Chorismate mutase and a 63-residue minibinder: variants at a designed interface

Target, chorismate mutase from Mesangiospermae: MFLYPAGASINMNNNIRSLYFEKLLPLFIVGGDDGNYVPTVQSDLASLQSLSRRIHYGRFVAEVKYRDAPQDYEPAIRAKDRNALMKLLTSESVEEMVKRRVEKKAMVFGQNVTLGDDNDNRPRYKIDPLVISRIYGEWVIPLTKIVQVEYLLRRLD
Starting binder design: MKDLEELFRNFDDSELDKEVLDRLNDLLKNIGARLRAERKSPKYKKAWKEFQKQLKNFEPEDN

A model of the two together, with the target as the first chain:
Amino acid sequence: MFLYPAGASINMNNNIRSLYFEKLLPLFIVGGDDGNYVPTVQSDLASLQSLSRRIHYGRFVAEVKYRDAPQDYEPAIRAKDRNALMKLLTSESVEEMVKRRVEKKAMVFGQNVTLGDDNDNRPRYKIDPLVISRIYGEWVIPLTKIVQVEYLLRRLD
Amino acid sequence: MKDLEELFRNFDDSELDKEVLDRLNDLLKNIGARLRAERKSPKYKKAWKEFQKQLKNFEPEDN
Repeated sequence: MFLYPAGASINMNNNIRSLYFEKLLPLFIVGGDDGNYVPTVQSDLASLQSLSRRIHYGRFVAEVKYRDAPQDYEPAIRAKDRNALMKLLTSESVEEMVKRRVEKKAMVFGQNVTLGDDNDNRPRYKIDPLVISRIYGEWVIPLTKIVQVEYLLRRLD
Repeated sequence: MKDLEELFRNFDDSELDKEVLDRLNDLLKNIGARLRAERKSPKYKKAWKEFQKQLKNFEPEDN
């Protein structure tokens, strides 16, 4: 297994669940109740699982970062300094690139790729690319960084 | 060991981002999943417990 064992136990799912119901869903929700509880539960669980996998990937990112430059992180790890670790893990240019990539994917996933002339000028994406960029900038990226901080704090145990 | 590290260094999180988008797009297609009041229902909470049990192996952090 690639992960250092003490870091493998990190679990942010309570935070992810709260974020999903309190912040993310209000961006999409309409009023009403159609009584289709099973498909709704299935969609919620699938969405939560995809977010959990994406955010907890931060454990692997942190392990790679630590192996590349242990000396950069070890003083902050030994000092238990979460703010110092967060600063070391923050790169505005990388985070902007991640947001731009998901924006592009959101535009592409709603579009048909055709060989001929494009007769339909409007984008055929389902989620607004600016909404997914906001979700990533405000919640996914910050939570992924918190996972990295918590992983690094345990790396020397 | 270096071979495994090189594999993870070359791994792009692009597939995980695609999965998030696919699931959120599925959510948007599902009109029932967009209804807020439905999630407060006792019927929703009962269904959640049943499907959460069936997905137990896919959510390791819910142990």

Structures and outcomes alike are computed here; neither was measured in a laboratory.

1. The first variant, made in the starting design, carried the mutation Arg36 to Lys. Binder Arg36, at the start of helix 2, packed against the target's Ile29. The change is predicted to be tolerated, with no real gain or loss, and the starting design remained the running best. Lys36 kept the packing on Ile29 and paired its backbone with that of target Val30. Both side chains are long and positively charged, which probably explains the similar result.

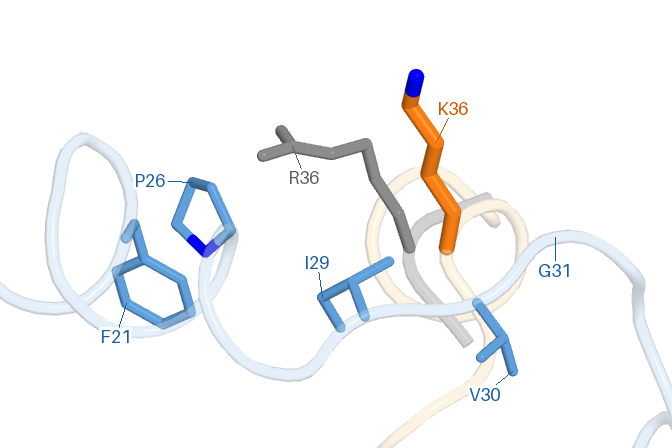
Close-up of Arg36 to Lys, with the old side chain in gray, the new one in orange and target residues Phe21, Pro26, Ile29, Val30 and Gly31 in blue. In every panel, a dashed line is a polar contact in that particular model; some don't hold up in repeat predictions, and the text doesn't count them.

2. Next came Glu38 to Leu, in helix 2. Glu38 packed on the target's Tyr37 and Thr40 and hydrogen-bonded to Thr40 and to the backbone of Tyr37, but its negative charge lay close to target Asp33 and Asp34. Computed binding was essentially unchanged, and the mutation was not carried forward. Leu38 packed on Asp33, Asn36, Tyr37 and Thr40. Relief from the like charges may have been offset by the lost hydrogen bonds.

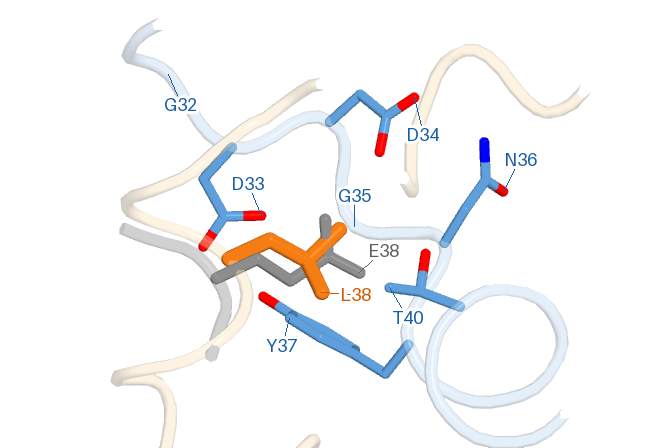
Close-up of Glu38 to Leu, with target residues Gly32, Asp33, Asp34, Gly35, Asn36, Tyr37 and Thr40.

3. The third variant tested Glu59 to Ser, in the binder's C-terminal tail, where Glu59 had no lasting contact with the target. The mutation is predicted to be harmless but no improvement, so the running best stood. Ser59 made only slight contact with the target's Asn13 and Gln49. A side chain that does little at the interface can probably be exchanged at little cost.

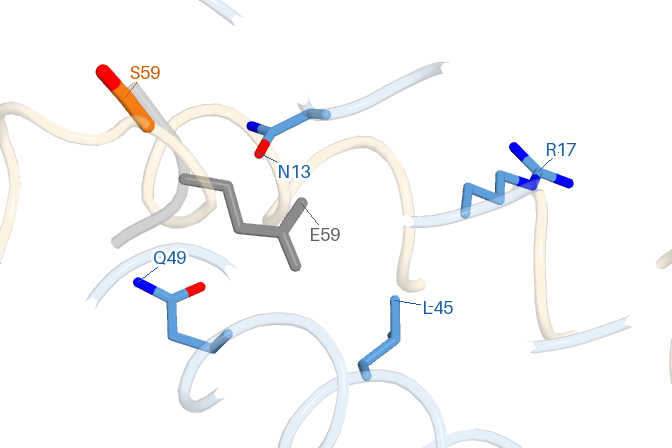
Close-up of Glu59 to Ser, with target residues Asn13, Arg17, Leu45 and Gln49.

4. Position 38 was then changed from Glu to Tyr. The original Glu38 had the same hydrogen bonds, packing and awkward closeness to Asp33 and Asp34 described above. The predicted effect is strongly negative, and the variant was dropped. The model could not place the new interface reliably, so Tyr38 has no contacts worth reading. Since Leu was tolerated here, losing the charge is an unlikely culprit; the greater bulk of Tyr is a more plausible one.

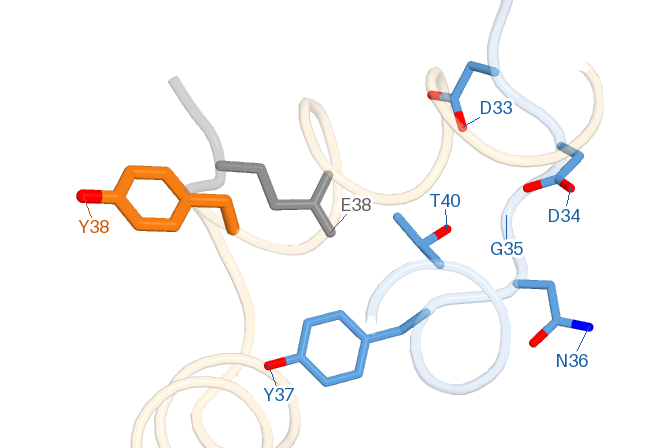
Close-up of Glu38 to Tyr, with target residues Asp33, Asp34, Gly35, Asn36, Tyr37 and Thr40.

5. In helix 1, Leu16 was changed to Glu. Leu16 packed on the target's Arg54 and Tyr57. The modelled interaction gets weaker, and the running best was kept. No trustworthy arrangement emerged for Glu16, so its contacts cannot be described. A negative charge might have been expected to suit nearby Arg54, but the likelier lesson is that this spot needs a nonpolar side chain.

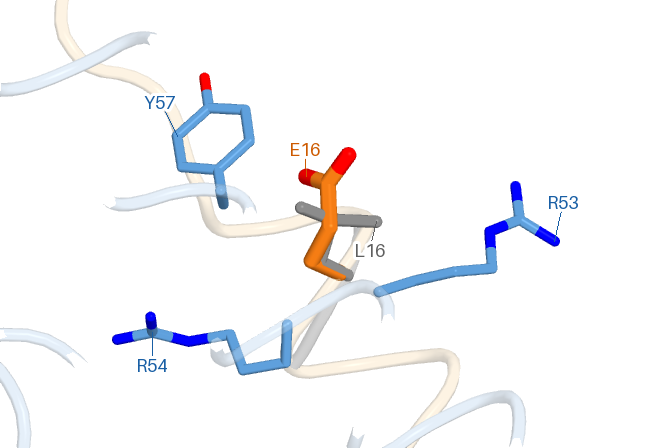
Close-up of Leu16 to Glu, with target residues Arg53, Arg54 and Tyr57.

6. Near the end of helix 3, Leu55 was changed to Tyr. Leu55 packed on the target's Leu45. The predicted effect is positive, and Tyr55 was carried forward in a new running best. The new side chain still packed on Leu45 and also reached Ala46 and Gln49. The larger aromatic side chain probably covers more of this surface, although the binder's Glu5 lost its salt bridge with target Arg67.

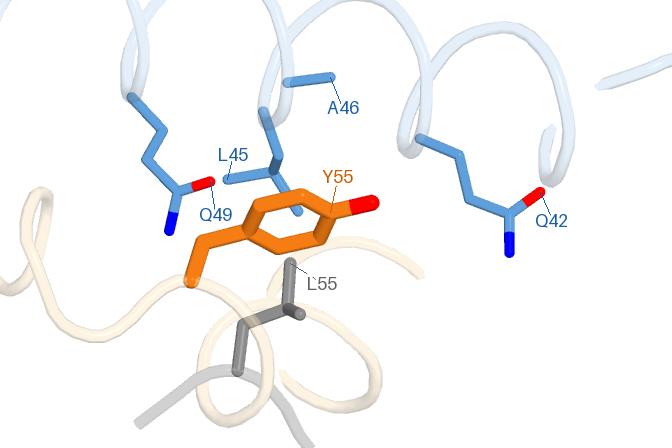
Close-up of Leu55 to Tyr, with target residues Gln42, Leu45, Ala46 and Gln49.

7. The next variant placed Phe at position 34, in the loop between helices 1 and 2. There Arg34 paired its backbone with that of the target's Val30. The mutation is predicted to be damaging, and Arg34 was retained. Phe34 packed on target Phe28 and Val30, but the backbone pairing was no longer seen. Its loss may outweigh the added nonpolar contact, though the contacts do not settle the matter.

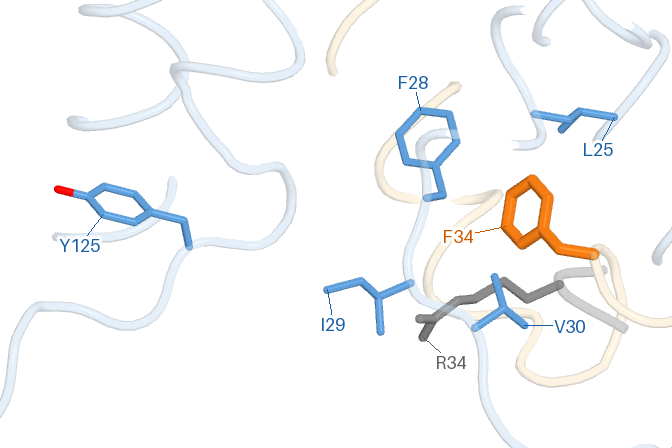
Close-up of Arg34 to Phe, with target residues Leu25, Phe28, Ile29, Val30 and Tyr125.

8. Asp17 to Trp followed, in helix 1. Asp17 formed salt bridges with the target's Arg54 and Arg101, hydrogen-bonded to Tyr136, and packed on Tyr136 and Lys105. Computed binding goes down, so Asp17 stayed. Trp17 packed on target Val102 and Tyr136. It carries no negative charge to pair with the arginines, which probably accounts for the decline.

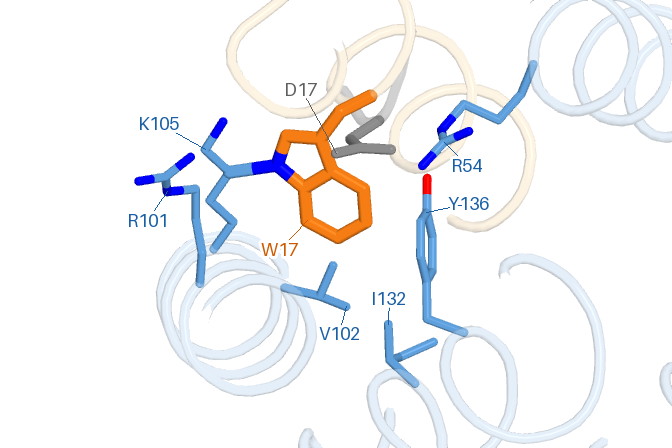
Close-up of Asp17 to Trp, with target residues Arg54, Arg101, Val102, Lys105, Ile132 and Tyr136.

9. This variant joined two mutations, Gly32 to Ser in the first loop and Glu38 to Ala in helix 2. Gly32 made a backbone hydrogen bond to the target's Thr40. Glu38 packed on Asp33 and Tyr37 and hydrogen-bonded to Thr40 and to the backbones of Asp34 and Gly35, still near the charges of Asp33 and Asp34. Together the changes are predicted to be advantageous, and both entered the running best. Ser32 kept the backbone bond and added hydrogen bonds to Asp34 and Asn36; Ala38 packed on Tyr37 and Thr40. New polar contacts and relief of like charge may both matter, but the pair cannot be separated.

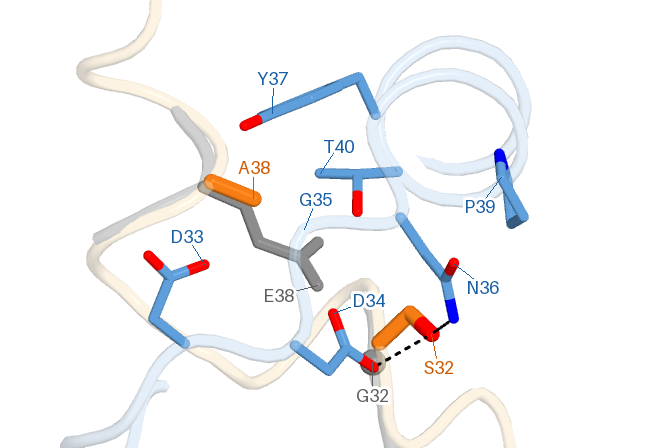
Close-up of Glu38 to Ala and Gly32 to Ser, with target residues Asp33, Asp34, Gly35, Asn36, Tyr37, Pro39 and Thr40.

10. Another double variant combined Phe51 to Trp, in helix 3, with Glu59 to Leu in the tail. Phe51 packed on the target's Val38, Val41 and Gln42, while Glu59 grazed Asn11 and Asn13. The pair is predicted to be neutral, and neither change was kept. Trp51 still packed on Val38 and Gln42, and Leu59 made slight contact with Asn13. One large aromatic replaced another, which fits the small effect.

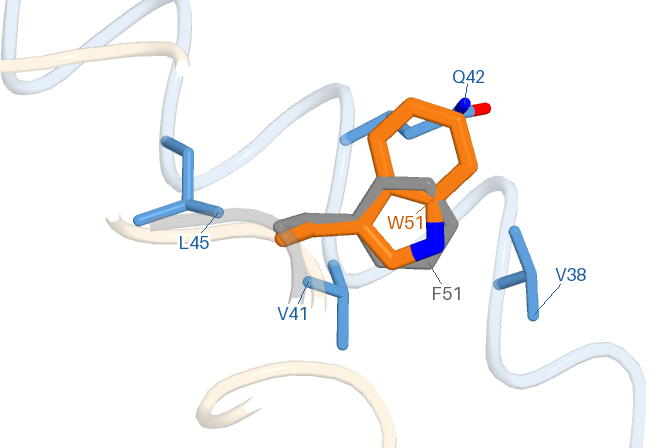
Close-up of Phe51 to Trp, with target residues Val38, Val41, Gln42 and Leu45.

11. Ala37 to Arg was tried next, in helix 2. Ala37 paired its backbone with that of the target's Gly32 and packed on Asp33. The modelled interaction was neither stronger nor weaker to any meaningful degree, and Ala37 remained. Arg37 kept the backbone pairing and packed on Gly32. No salt bridge to the nearby aspartates appeared, so the added positive charge had no visible partner.

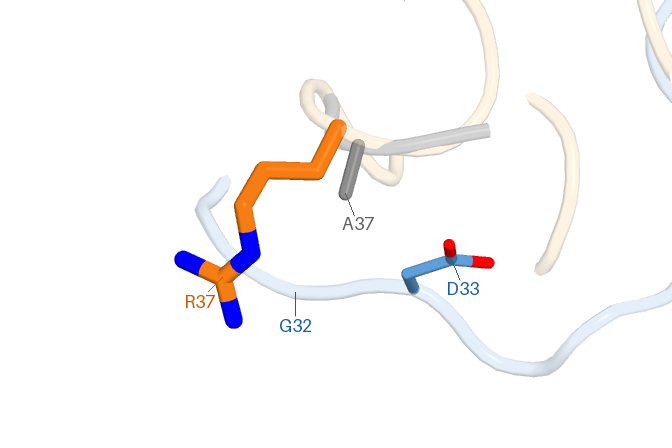
Close-up of Ala37 to Arg, with target residues Gly32 and Asp33.

12. Position 36 was revisited with Arg36 to Gly. Arg36 packed on the target's Ile29 and paired its backbone with that of Val30. This mutation is predicted to be helpful, and Gly36 joined the running best. The backbone pairing survived while the packing on Ile29 disappeared. Elsewhere, binder Asn30 gained a hydrogen bond to target Ser43, and Ala38 gained backbone pairing with Gly32. The long side chain seems dispensable, but the contacts do not clearly show why removing it should help.

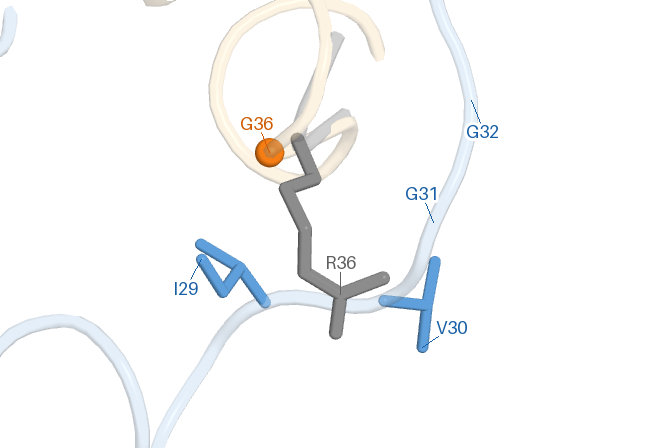
Close-up of Arg36 to Gly, with target residues Ile29, Val30, Gly31 and Gly32.

13. Arg9 to Tyr, in helix 1, was combined with Ala37 to Arg. In the running best, Arg9 had no steady target contact, while Ala37 paired its backbone with Gly32 and packed on it. Predicted binding held level, and the pair was set aside. Tyr9 packed on the target's Val61 and Val94, and Arg37 repeated the contacts of Ala37. Other packing, from binder Asp13 to Tyr57 and from Lys29 to Tyr125, was lost, which may have balanced the gain.

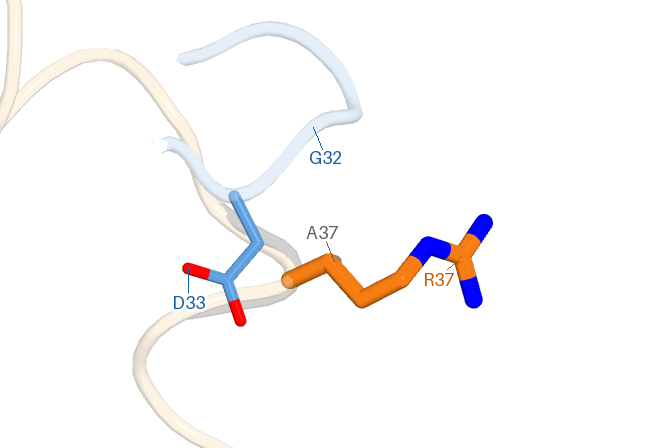
Close-up of Ala37 to Arg, with target residues Gly32 and Asp33.

14. Two further changes were made together: Ala33 to Tyr in the first loop and Asn57 to Gln near the C-terminus. Ala33 packed on the target's Thr40, and Asn57 only brushed Asn13. The combination is predicted to be harmless, without benefit, and was not adopted. Tyr33 packed on Pro39, Thr40 and Ser43; Gln57 lightly touched Gln49 and Arg53. Broader contact at position 33 brought no predicted advantage, perhaps because packing by binder Glu19 and Leu21 was lost elsewhere.

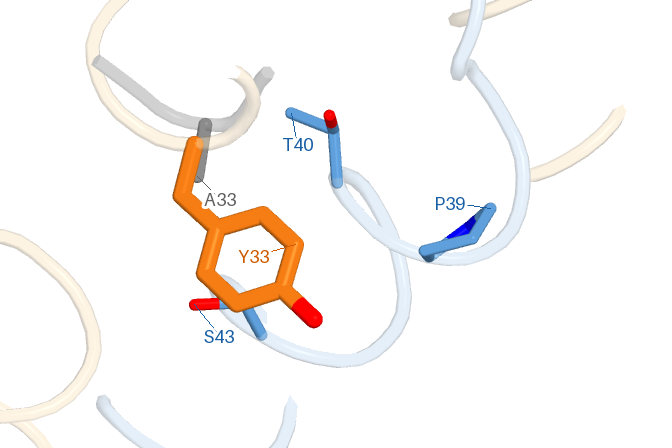
Close-up of Ala33 to Tyr, with target residues Pro39, Thr40 and Ser43.

15. Ala37 to Arg was then tested alone in the running best, where Ala37 paired its backbone with the target's Gly32 and packed on that residue. Computed binding again barely moved, and Ala37 stayed. Arg37 preserved both contacts and formed no salt bridge. The interaction here appears to rest mainly on the backbone, which either residue can supply.

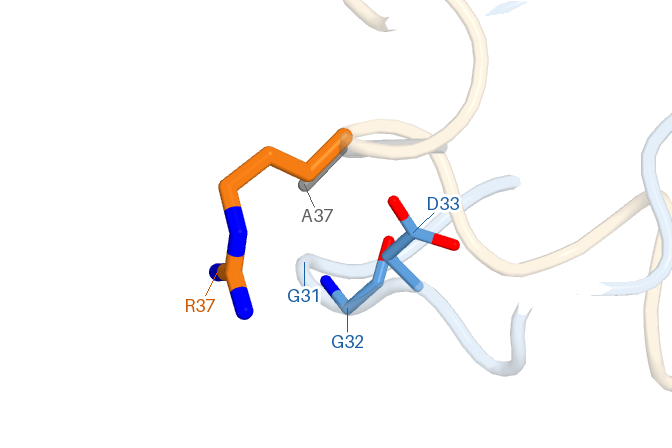
Close-up of Ala37 to Arg, with target residues Gly31, Gly32 and Asp33.

16. Ser32 to His returned to the first loop. Ser32 hydrogen-bonded to the target's Asp34 and Asn36, and its backbone to Thr40. The substitution is predicted to be tolerated, on a par with Ser, which was kept. His32 preserved all those hydrogen bonds and packed on Asp34, Asn36 and Pro39. Both side chains are polar, which probably explains their equivalence.

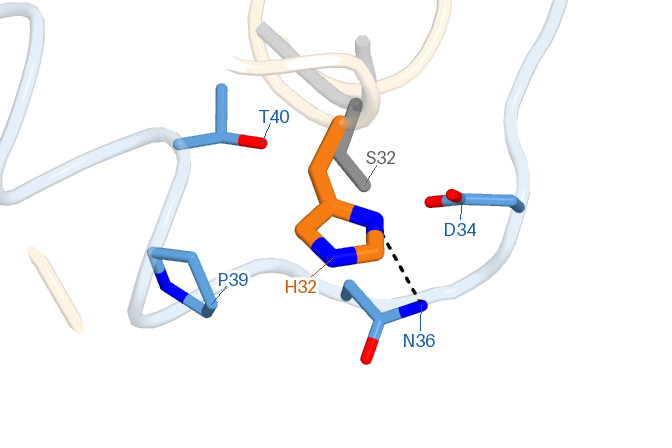
Close-up of Ser32 to His, with target residues Asp34, Asn36, Pro39 and Thr40.

17. The last variant combined Ala38 to Arg, in helix 2, with Tyr44 to Glu, in helix 3. Ala38 paired its backbone with the target's Gly32 and packed on Asp33 and Tyr37; Tyr44 packed on Thr40 and Val41 and hydrogen-bonded to Asp44. The pair is predicted to be severely harmful and was rejected. The model gave no dependable placement for either new residue. Arg38 adds bulk and Glu44 brings negative charge near Asp44, but the blame cannot be divided.

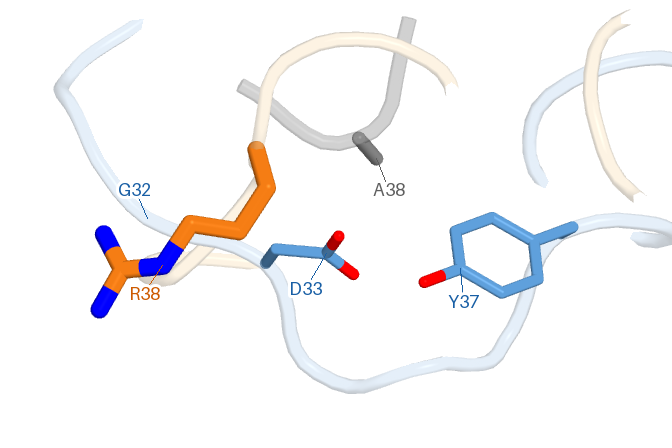
Close-up of Ala38 to Arg, laid onto the earlier design's pose, with target residues Gly32, Asp33 and Tyr37.

The overall best was therefore the design from variant 12, with Ser32, Gly36, Ala38 and Tyr55. Its predicted improvement over the starting design is large.

Final binder design: MKDLEELFRNFDDSELDKEVLDRLNDLLKNISARLGAARKSPKYKKAWKEFQKQYKNFEPEDN

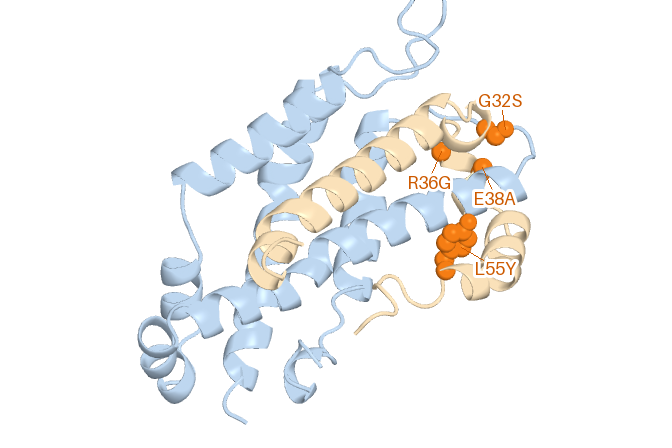
The whole final complex, with the target in pale blue, the binder in pale orange and the side chains that differ from the start as orange spheres.

What this target wants from a binder

The predictions favor a helix 1 that presents nonpolar and acidic side chains in the right places. Leu16 should stay nonpolar against target Arg54 and Tyr57, and Asp17 should keep its negative charge for the target's arginines. In the final model, Leu21, Leu24 and Leu28 also pack on the target, though they were never varied.

Around the loop and helix 2, backbone pairing with Val30 and Gly32 recurs. Arg34 is preferred to Phe, Gly36 to Arg or Lys, and position 37 accepts Ala or Arg. A polar Ser or His suits position 32, near Asp34 and Asn36, although the benefit of Ser was seen only together with Ala38. Position 38 is best kept small: Leu was tolerated in place of Glu, Tyr was strongly unfavorable, and Arg failed in a pair that leaves its own effect uncertain.

On helix 3, Tyr55 is favored over Leu beside Leu45, Ala46 and Gln49. An aromatic residue suits position 51, where Trp matched Phe in a combined variant. Trp48 packs on Phe21, Val41, Leu45 and Leu48, and Arg39 of helix 2 pairs with Asp44; both look worth keeping, but neither was tested. Changes at the edges, at positions 9, 57 and 59, made little predicted difference.

What to avoid, on these predictions, is a charge in place of Leu16, loss of the charge at Asp17, and bulk at position 38. Extra contact alone is a poor guide: Phe34 gained packing and was still predicted to be worse, while Gly36 lost packing and was predicted to be better.